# A minibinder interface on Petrotoga mobilis acylphosphatase

The binder covered one face of a helix on acylphosphatase from Petrotoga mobilis, together with the neighboring loops. This surface combined arginine and histidine side chains, nonpolar patches, a glycine-rich stretch of backbone and a loop phenylalanine. The binder, 94 residues long, met it with two helices and the loop between them.

Target sequence: MVCKRWILYGRVQGVGLRHFLRVHGVRLQLEGYVRNLPDGSVEVVAQGEKEKVLKLKTIILQGNGFSRLEDVQEEDFPIGNYGSFHIEY

Starting binder sequence: SFEEIIMQLLSIVDELWDQLPEVTLEDVEELFEIFRRAKNRGESLEALLEKLIAFIEKVAEEDGLSKEALEELKRRIRRVISKNPDFEEPLKKQ

Backbone model:
Amino acid sequence: MVCKRWILYGRVQGVGLRHFLRVHGVRLQLEGYVRNLPDGSVEVVAQGEKEKVLKLKTIILQGNGFSRLEDVQEEDFPIGNYGSFHIEY
Amino acid sequence: SFEEIIMQLLSIVDELWDQLPEVTLEDVEELFEIFRRAKNRGESLEALLEKLIAFIEKVAEEDGLSKEALEELKRRIRRVISKNPDFEEPLKKQ
Repeated sequence: MVCKRWILYGRVQGVGLRHFLRVHGVRLQLEGYVRNLPDGSVEVVAQGEKEKVLKLKTIILQGNGFSRLEDVQEEDFPIGNYGSFHIEY
Repeated sequence: SFEEIIMQLLSIVDELWDQLPEVTLEDVEELFEIFRRAKNRGESLEALLEKLIAFIEKVAEEDGLSKEALEELKRRIRRVISKNPDFEEPLKKQ
């Protein structure tokens, strides 16, 4: 059980990225959330089995075909009760 | 460009989904497939518009979007497409 936080920079808002990541996060049976931040970046928190969290990271780095990722900040994040992977507003 | 139009349309739908509490995983996948095919296959803007409007109508019915909000969304989508010079040129073929 690991938890990671990513902050995604680039053309990442307004391109359906949050909903794309929700599909993958739910199917990987991860806990956590994705949300738009006021500075135009996207925050992703994912908790679950290490291999599945790494898979979501790979999906984030690949993008949805319409996003353009320019920078990623990653950090370990506290284990907690995040619920099923969802979009936070 | 065609890609810029796709980006503008994605932005409109992304805003719509923020207002709809019941968007399903299947609906999200369907939308991305519509846009992916348009981008990769070079489908006409008319084909993209038709598929997108049908998709939006389906999602609106499922999630209870008001008729007024649905028609405004359709107008926004049509406006994006109509501003592209390449879209309106079926007259050149006649």

All structures and binding outcomes here were predicted computationally, and none was measured in an experiment. Each mutant was made from, and compared with, the best design at that point, called the reference.

## The two ends of helix 2

The binder substitution K39W left predicted binding about the same. The lysine had rested against target F66 and hydrogen bonded to the backbone of target G65, whereas tryptophan kept only the F66 contact. Elsewhere, binder D14 gained a hydrogen bond to the backbone of target G16, and binder I6 lost touch with F66. These changes may have offset each other, and the substitution was not kept.

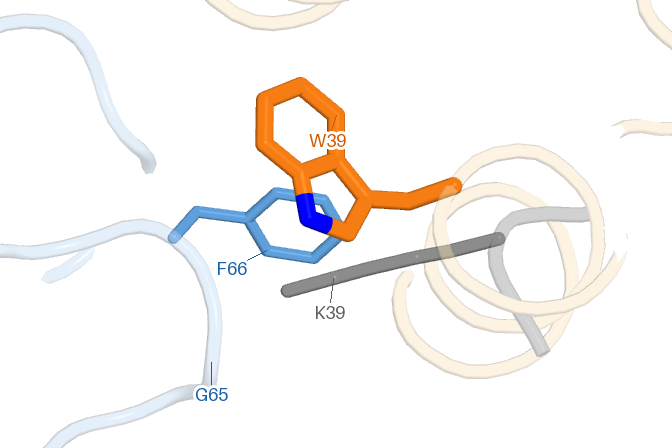
K39W beside target G65 and F66, with the old side chain in gray, the new one in orange and target residues in blue. Here and below, any dashes link polar atoms that lie close in one sampled model; a bond that most other predictions lack is treated as absent in the text.

The L25I mutant was roughly level with the reference by the score. Leucine had lain across target R22, V23 and V26, while isoleucine reached only target V23. The other contacts apparently contributed little, and the starting design remained the reference.

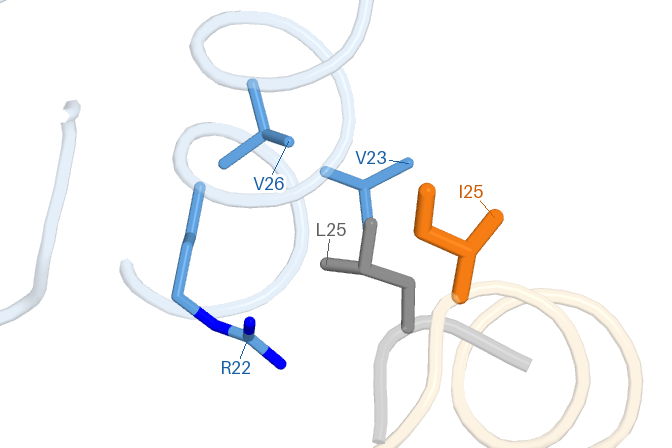
L25I with target R22, V23 and V26.

## Helix 1 and the middle of helix 2

D18Y made predicted binding much weaker. The aspartate had formed a salt bridge with target R18 and sat against target Y89. The mutant could not be placed reliably on the target, so its contacts were unknown, but losing the negative charge beside an arginine was a plausible cause.

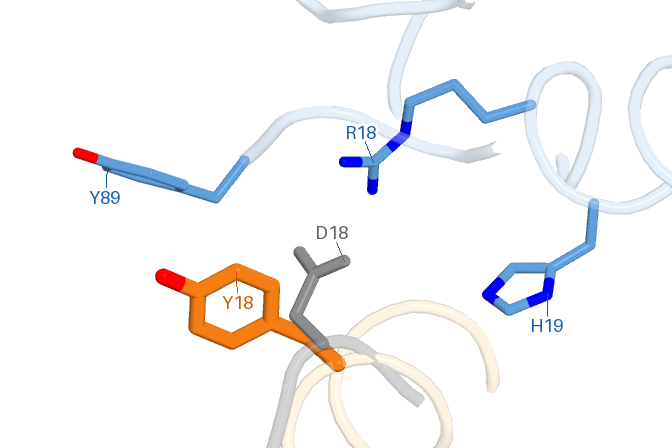
D18Y with target R18, H19 and Y89.

W17Y gave a poorer predicted binder. The helix 1 tryptophan had leaned against target H19, and the tyrosine mutant had no dependable bound arrangement. The broad indole may have covered the histidine in a way that a smaller ring could not.

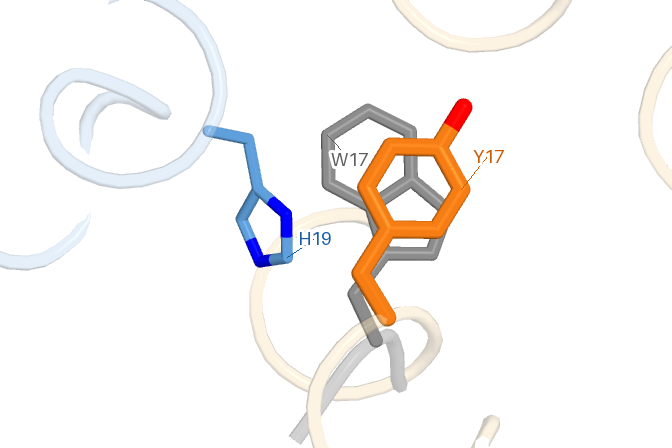
W17Y beside target H19.

The L10T mutant was far inferior by the score. Leucine had given helix 1 a nonpolar contact with target F66; with threonine, the binder's placement was uncertain. A shorter, partly polar side chain probably suited the phenyl ring less well, and threonine also tends to be less favorable in helices.

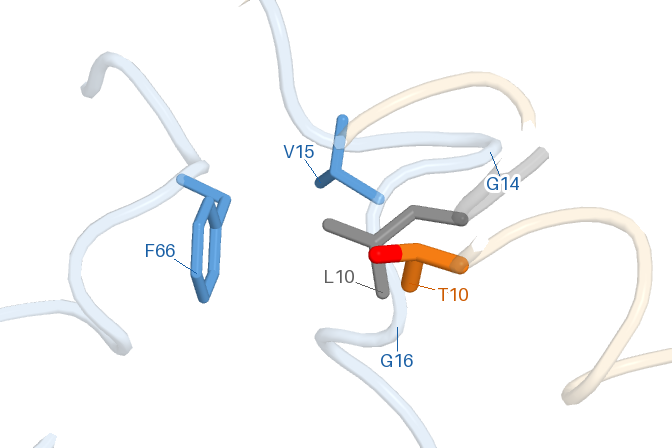
L10T with target G14, V15, G16 and F66.

V28E made little difference to predicted binding and was not carried forward. In the middle of helix 2, valine had touched target H19 and V23. Glutamate kept the H19 contact but left target V23 for target R22, with which it formed a salt bridge. The new charge pair may simply have compensated for the lost nonpolar contact.

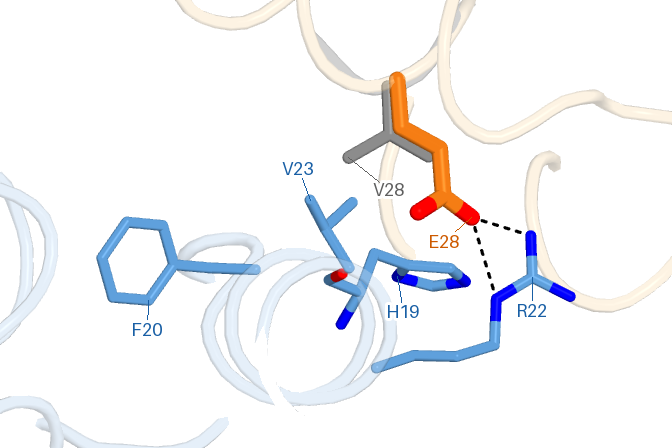
V28E with target H19, F20, R22 and V23.

L10H was predicted to diminish binding sharply. No trustworthy complex emerged to show what replaced the leucine's contact with target F66. Since histidine is larger than threonine and both fared badly, the shared problem was more likely polarity or shape than size alone. The starting design was still the reference.

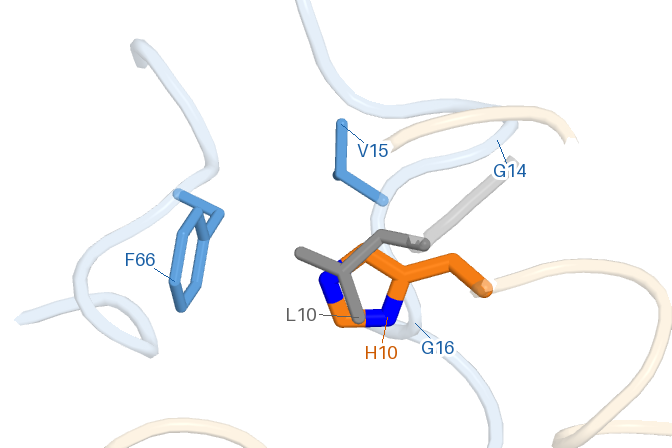
L10H with target G14, V15, G16 and F66.

## Along the target helix

With L25Y, predicted binding was stronger, and this mutant became the reference. Where leucine had met target R22, V23 and V26, tyrosine lay against target V23, H24 and R27. An aromatic ring can pair well with the flat groups of histidine and arginine, which may explain why it helped where isoleucine had not.

The rest of the interface shifted too. Binder D14 gained contact with target G16, including a hydrogen bond to its backbone, and binder D18 gained a hydrogen bond to target H19. Meanwhile, binder V28 lost target H19, and binder E29 lost both its contact with target V23 and its salt bridge with target R27. The benefit may therefore have come partly from a change in how the binder sat.

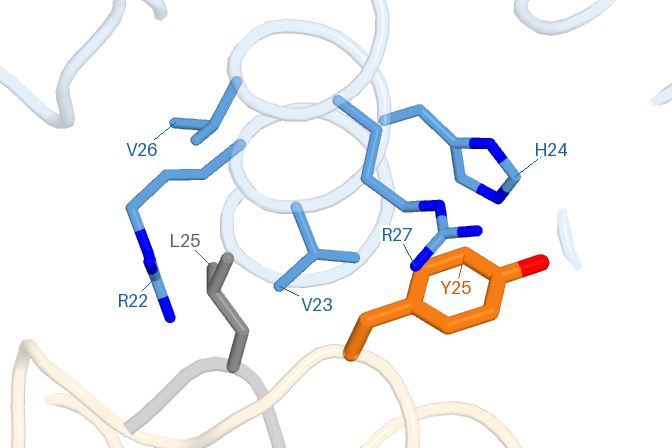
L25Y with target R22, V23, H24, V26 and R27.

D14S produced a much poorer predicted binder than the new reference. This helix 1 aspartate had nestled against target G14 and G16, hydrogen bonded to the G16 backbone and formed a salt bridge with target R18. The serine mutant had no reliable placement. Being short and neutral, serine probably could not serve the loop backbone and the arginine together.

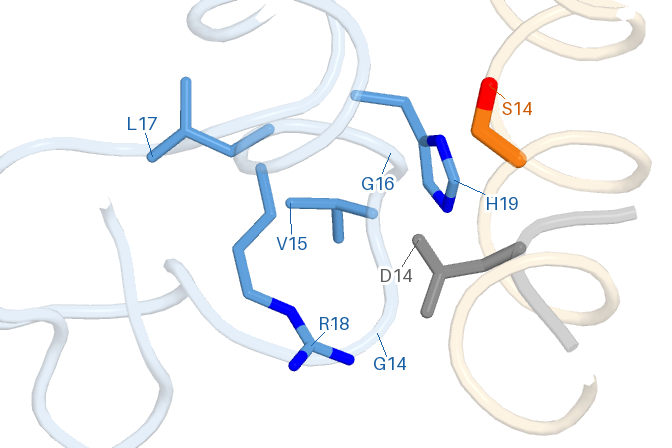
D14S with the target stretch from G14 to H19.

Predicted binding was also far weaker with D18N. In the reference, the aspartate paired with target R18, hydrogen bonded to target H19 and Y89, and rested against Y89. The mutant's contacts could not be established. Asparagine is nearly the same size as aspartate, so the result pointed to a need for the carboxylate, in agreement with D18Y.

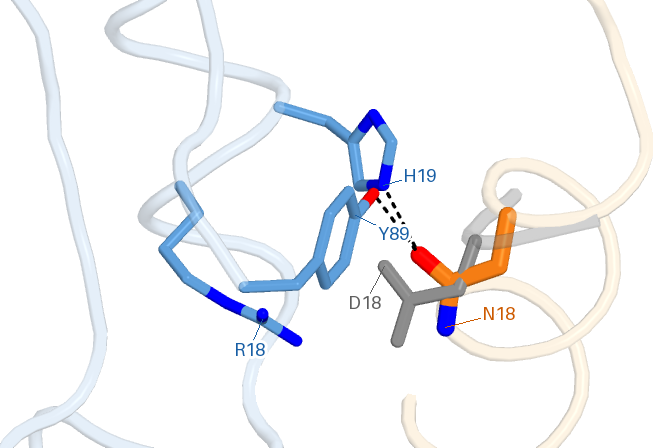
D18N with target R18, H19 and Y89.

## Helix 2 and the connecting loop

K39R was predicted to boost binding and joined L25Y in the reference. In the L25Y design, the lysine had only grazed target G65 and F66. Arginine settled against F66 and hydrogen bonded to the G65 backbone, although a salt bridge between binder E3 and target R11 was lost. Its reach and flat, hydrogen-donating tip may have let it engage both ring and backbone, whereas tryptophan had engaged only the ring.

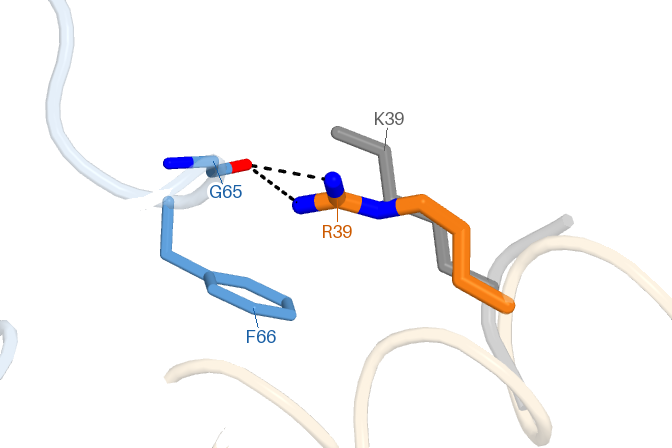
K39R beside target G65 and F66.

E22G was inferior to that reference by the score. Neither glutamate nor glycine at this binder loop position made a lasting contact with the target, so direct contacts did not explain the result. Binder M7 did lose its contact with target V15, and a more flexible loop might have disturbed the arrangement of the helices.

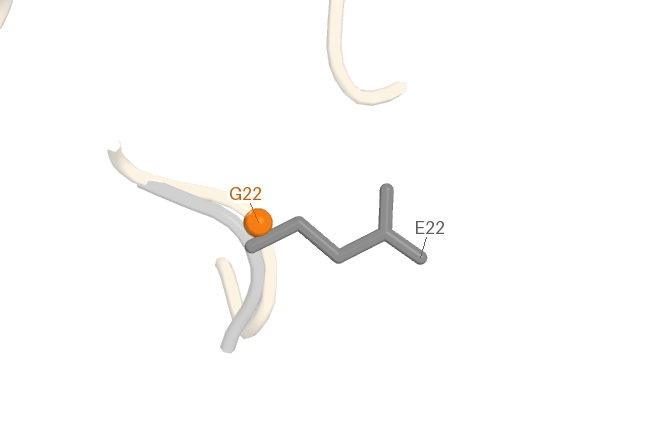
E22G in the binder loop, with no target residue near enough to be drawn.

V28H greatly weakened predicted binding. In this reference, valine touched only target V23, while histidine reached target H19, F20 and V23 and hydrogen bonded to the F20 backbone. The added contacts did not account for the decline. A rigid, polar ring may have crowded the site or been costly to bury, whereas the flexible glutamate tolerated earlier could turn toward target R22.

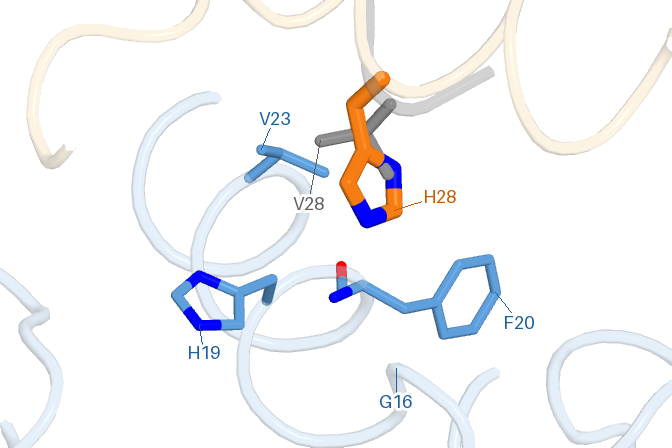
V28H with target G16, H19, F20 and V23.

The E29M mutant was a better predicted binder and became the reference, retaining L25Y and K39R. Glutamate, which had lost its salt bridge with target R27 when L25Y was introduced, had been hydrogen bonding to target H24. Methionine instead lay against target F20. With the charge pair already gone, a flexible nonpolar chain beside an aromatic ring was probably the better use of this position.

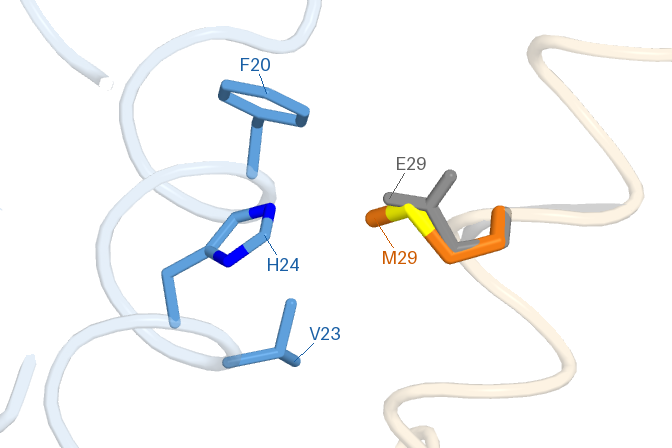
E29M with target F20, V23 and H24.

## Around target F66 and R18

F32N was predicted to diminish binding. The helix 2 phenylalanine had spanned target G16, F20, N64 and F66, and asparagine retained only F66. Binder V28 picked up target F20, but binder M7 and L10 lost target V15, and binder D14 no longer nestled against target G16. The large ring seemed to fill the space between the target's helix and loops, and perhaps helped seat helix 1 as well.

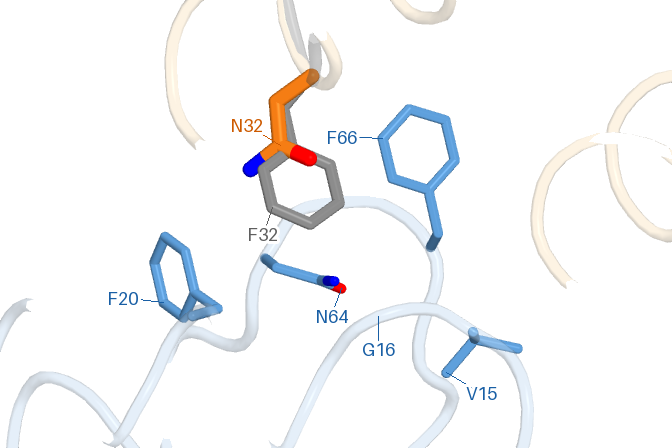
F32N with target V15, G16, F20, N64 and F66.

For L10M, predicted binding was weaker. Methionine touched target V15 and F66 just as leucine had, although binder M7 lost its own contact with V15. The setback was milder than those of threonine and histidine against the earlier reference. Together, these mutants suggested that nonpolar character mattered most here, with leucine's branched shape adding a closer fit.

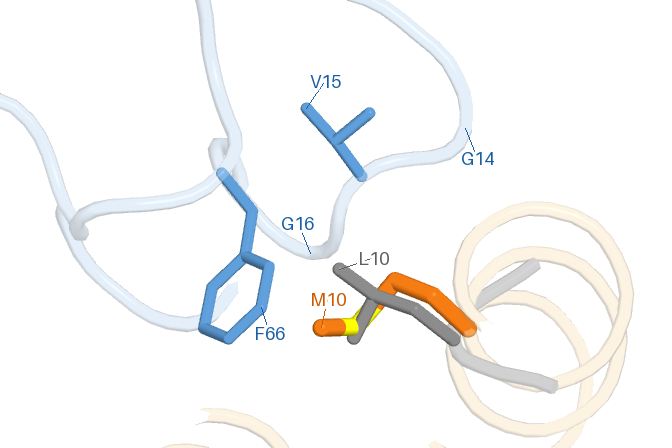
L10M with target G14, V15, G16 and F66.

D18W proved far inferior by the score. Tryptophan still lay against target Y89, but the salt bridge with target R18 and the hydrogen bonds to target H19 and Y89 were gone. As with tyrosine and asparagine, removing the carboxylate was the likely cause, and the reference was unchanged.

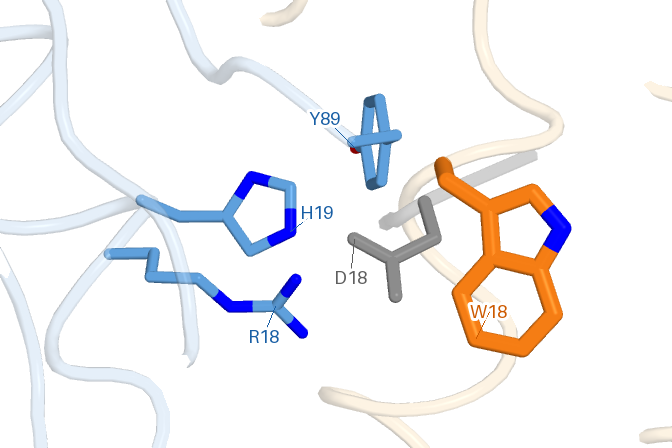
D18W with target R18, H19 and Y89.

## The whole interface

The best design carried L25Y, E29M and K39R, all on helix 2. It was a far better predicted binder than the starting design, and its interface was modelled with confidence.

Final binder sequence: SFEEIIMQLLSIVDELWDQLPEVTYEDVMELFEIFRRARNRGESLEALLEKLIAFIEKVAEEDGLSKEALEELKRRIRRVISKNPDFEEPLKKQ

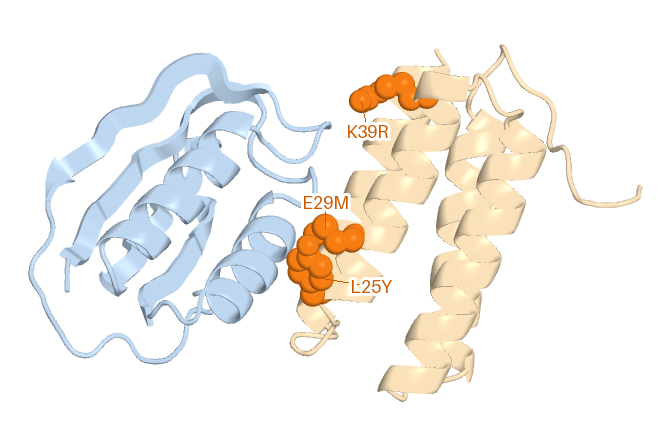
The final complex, with the target in pale blue, the binder in pale orange and side chains that differ from the start as orange spheres.

On helix 1, the predictions favored aspartates at binder positions 14 and 18. Both paired with target R18, with D14 also holding the backbone of target G16 and D18 reaching target H19 and Y89. Alongside them, the preferred residues were leucine at position 10, against target V15 and F66, and tryptophan at 17, over target H19.

On helix 2, the predictions favored aromatic side chains at binder positions 25 and 32: tyrosine against target V23, H24 and R27, and phenylalanine between target F20 and F66. They also favored methionine at 29 beside target F20, at least with Y25 present, and arginine at 39 against target G65 and F66. Binder I6, M7 and F35 completed the nonpolar cover of F66 but were not varied.

The changes to avoid, by these predictions, were neutral replacements for either aspartate, polar residues at binder positions 10 and 32, a smaller ring at 17, histidine at 28 and glycine at loop position 22. Extra contacts alone did not ensure stronger predicted binding. This surface appeared to reward carboxylates near target R18 and well-fitted nonpolar side chains around target F20 and F66.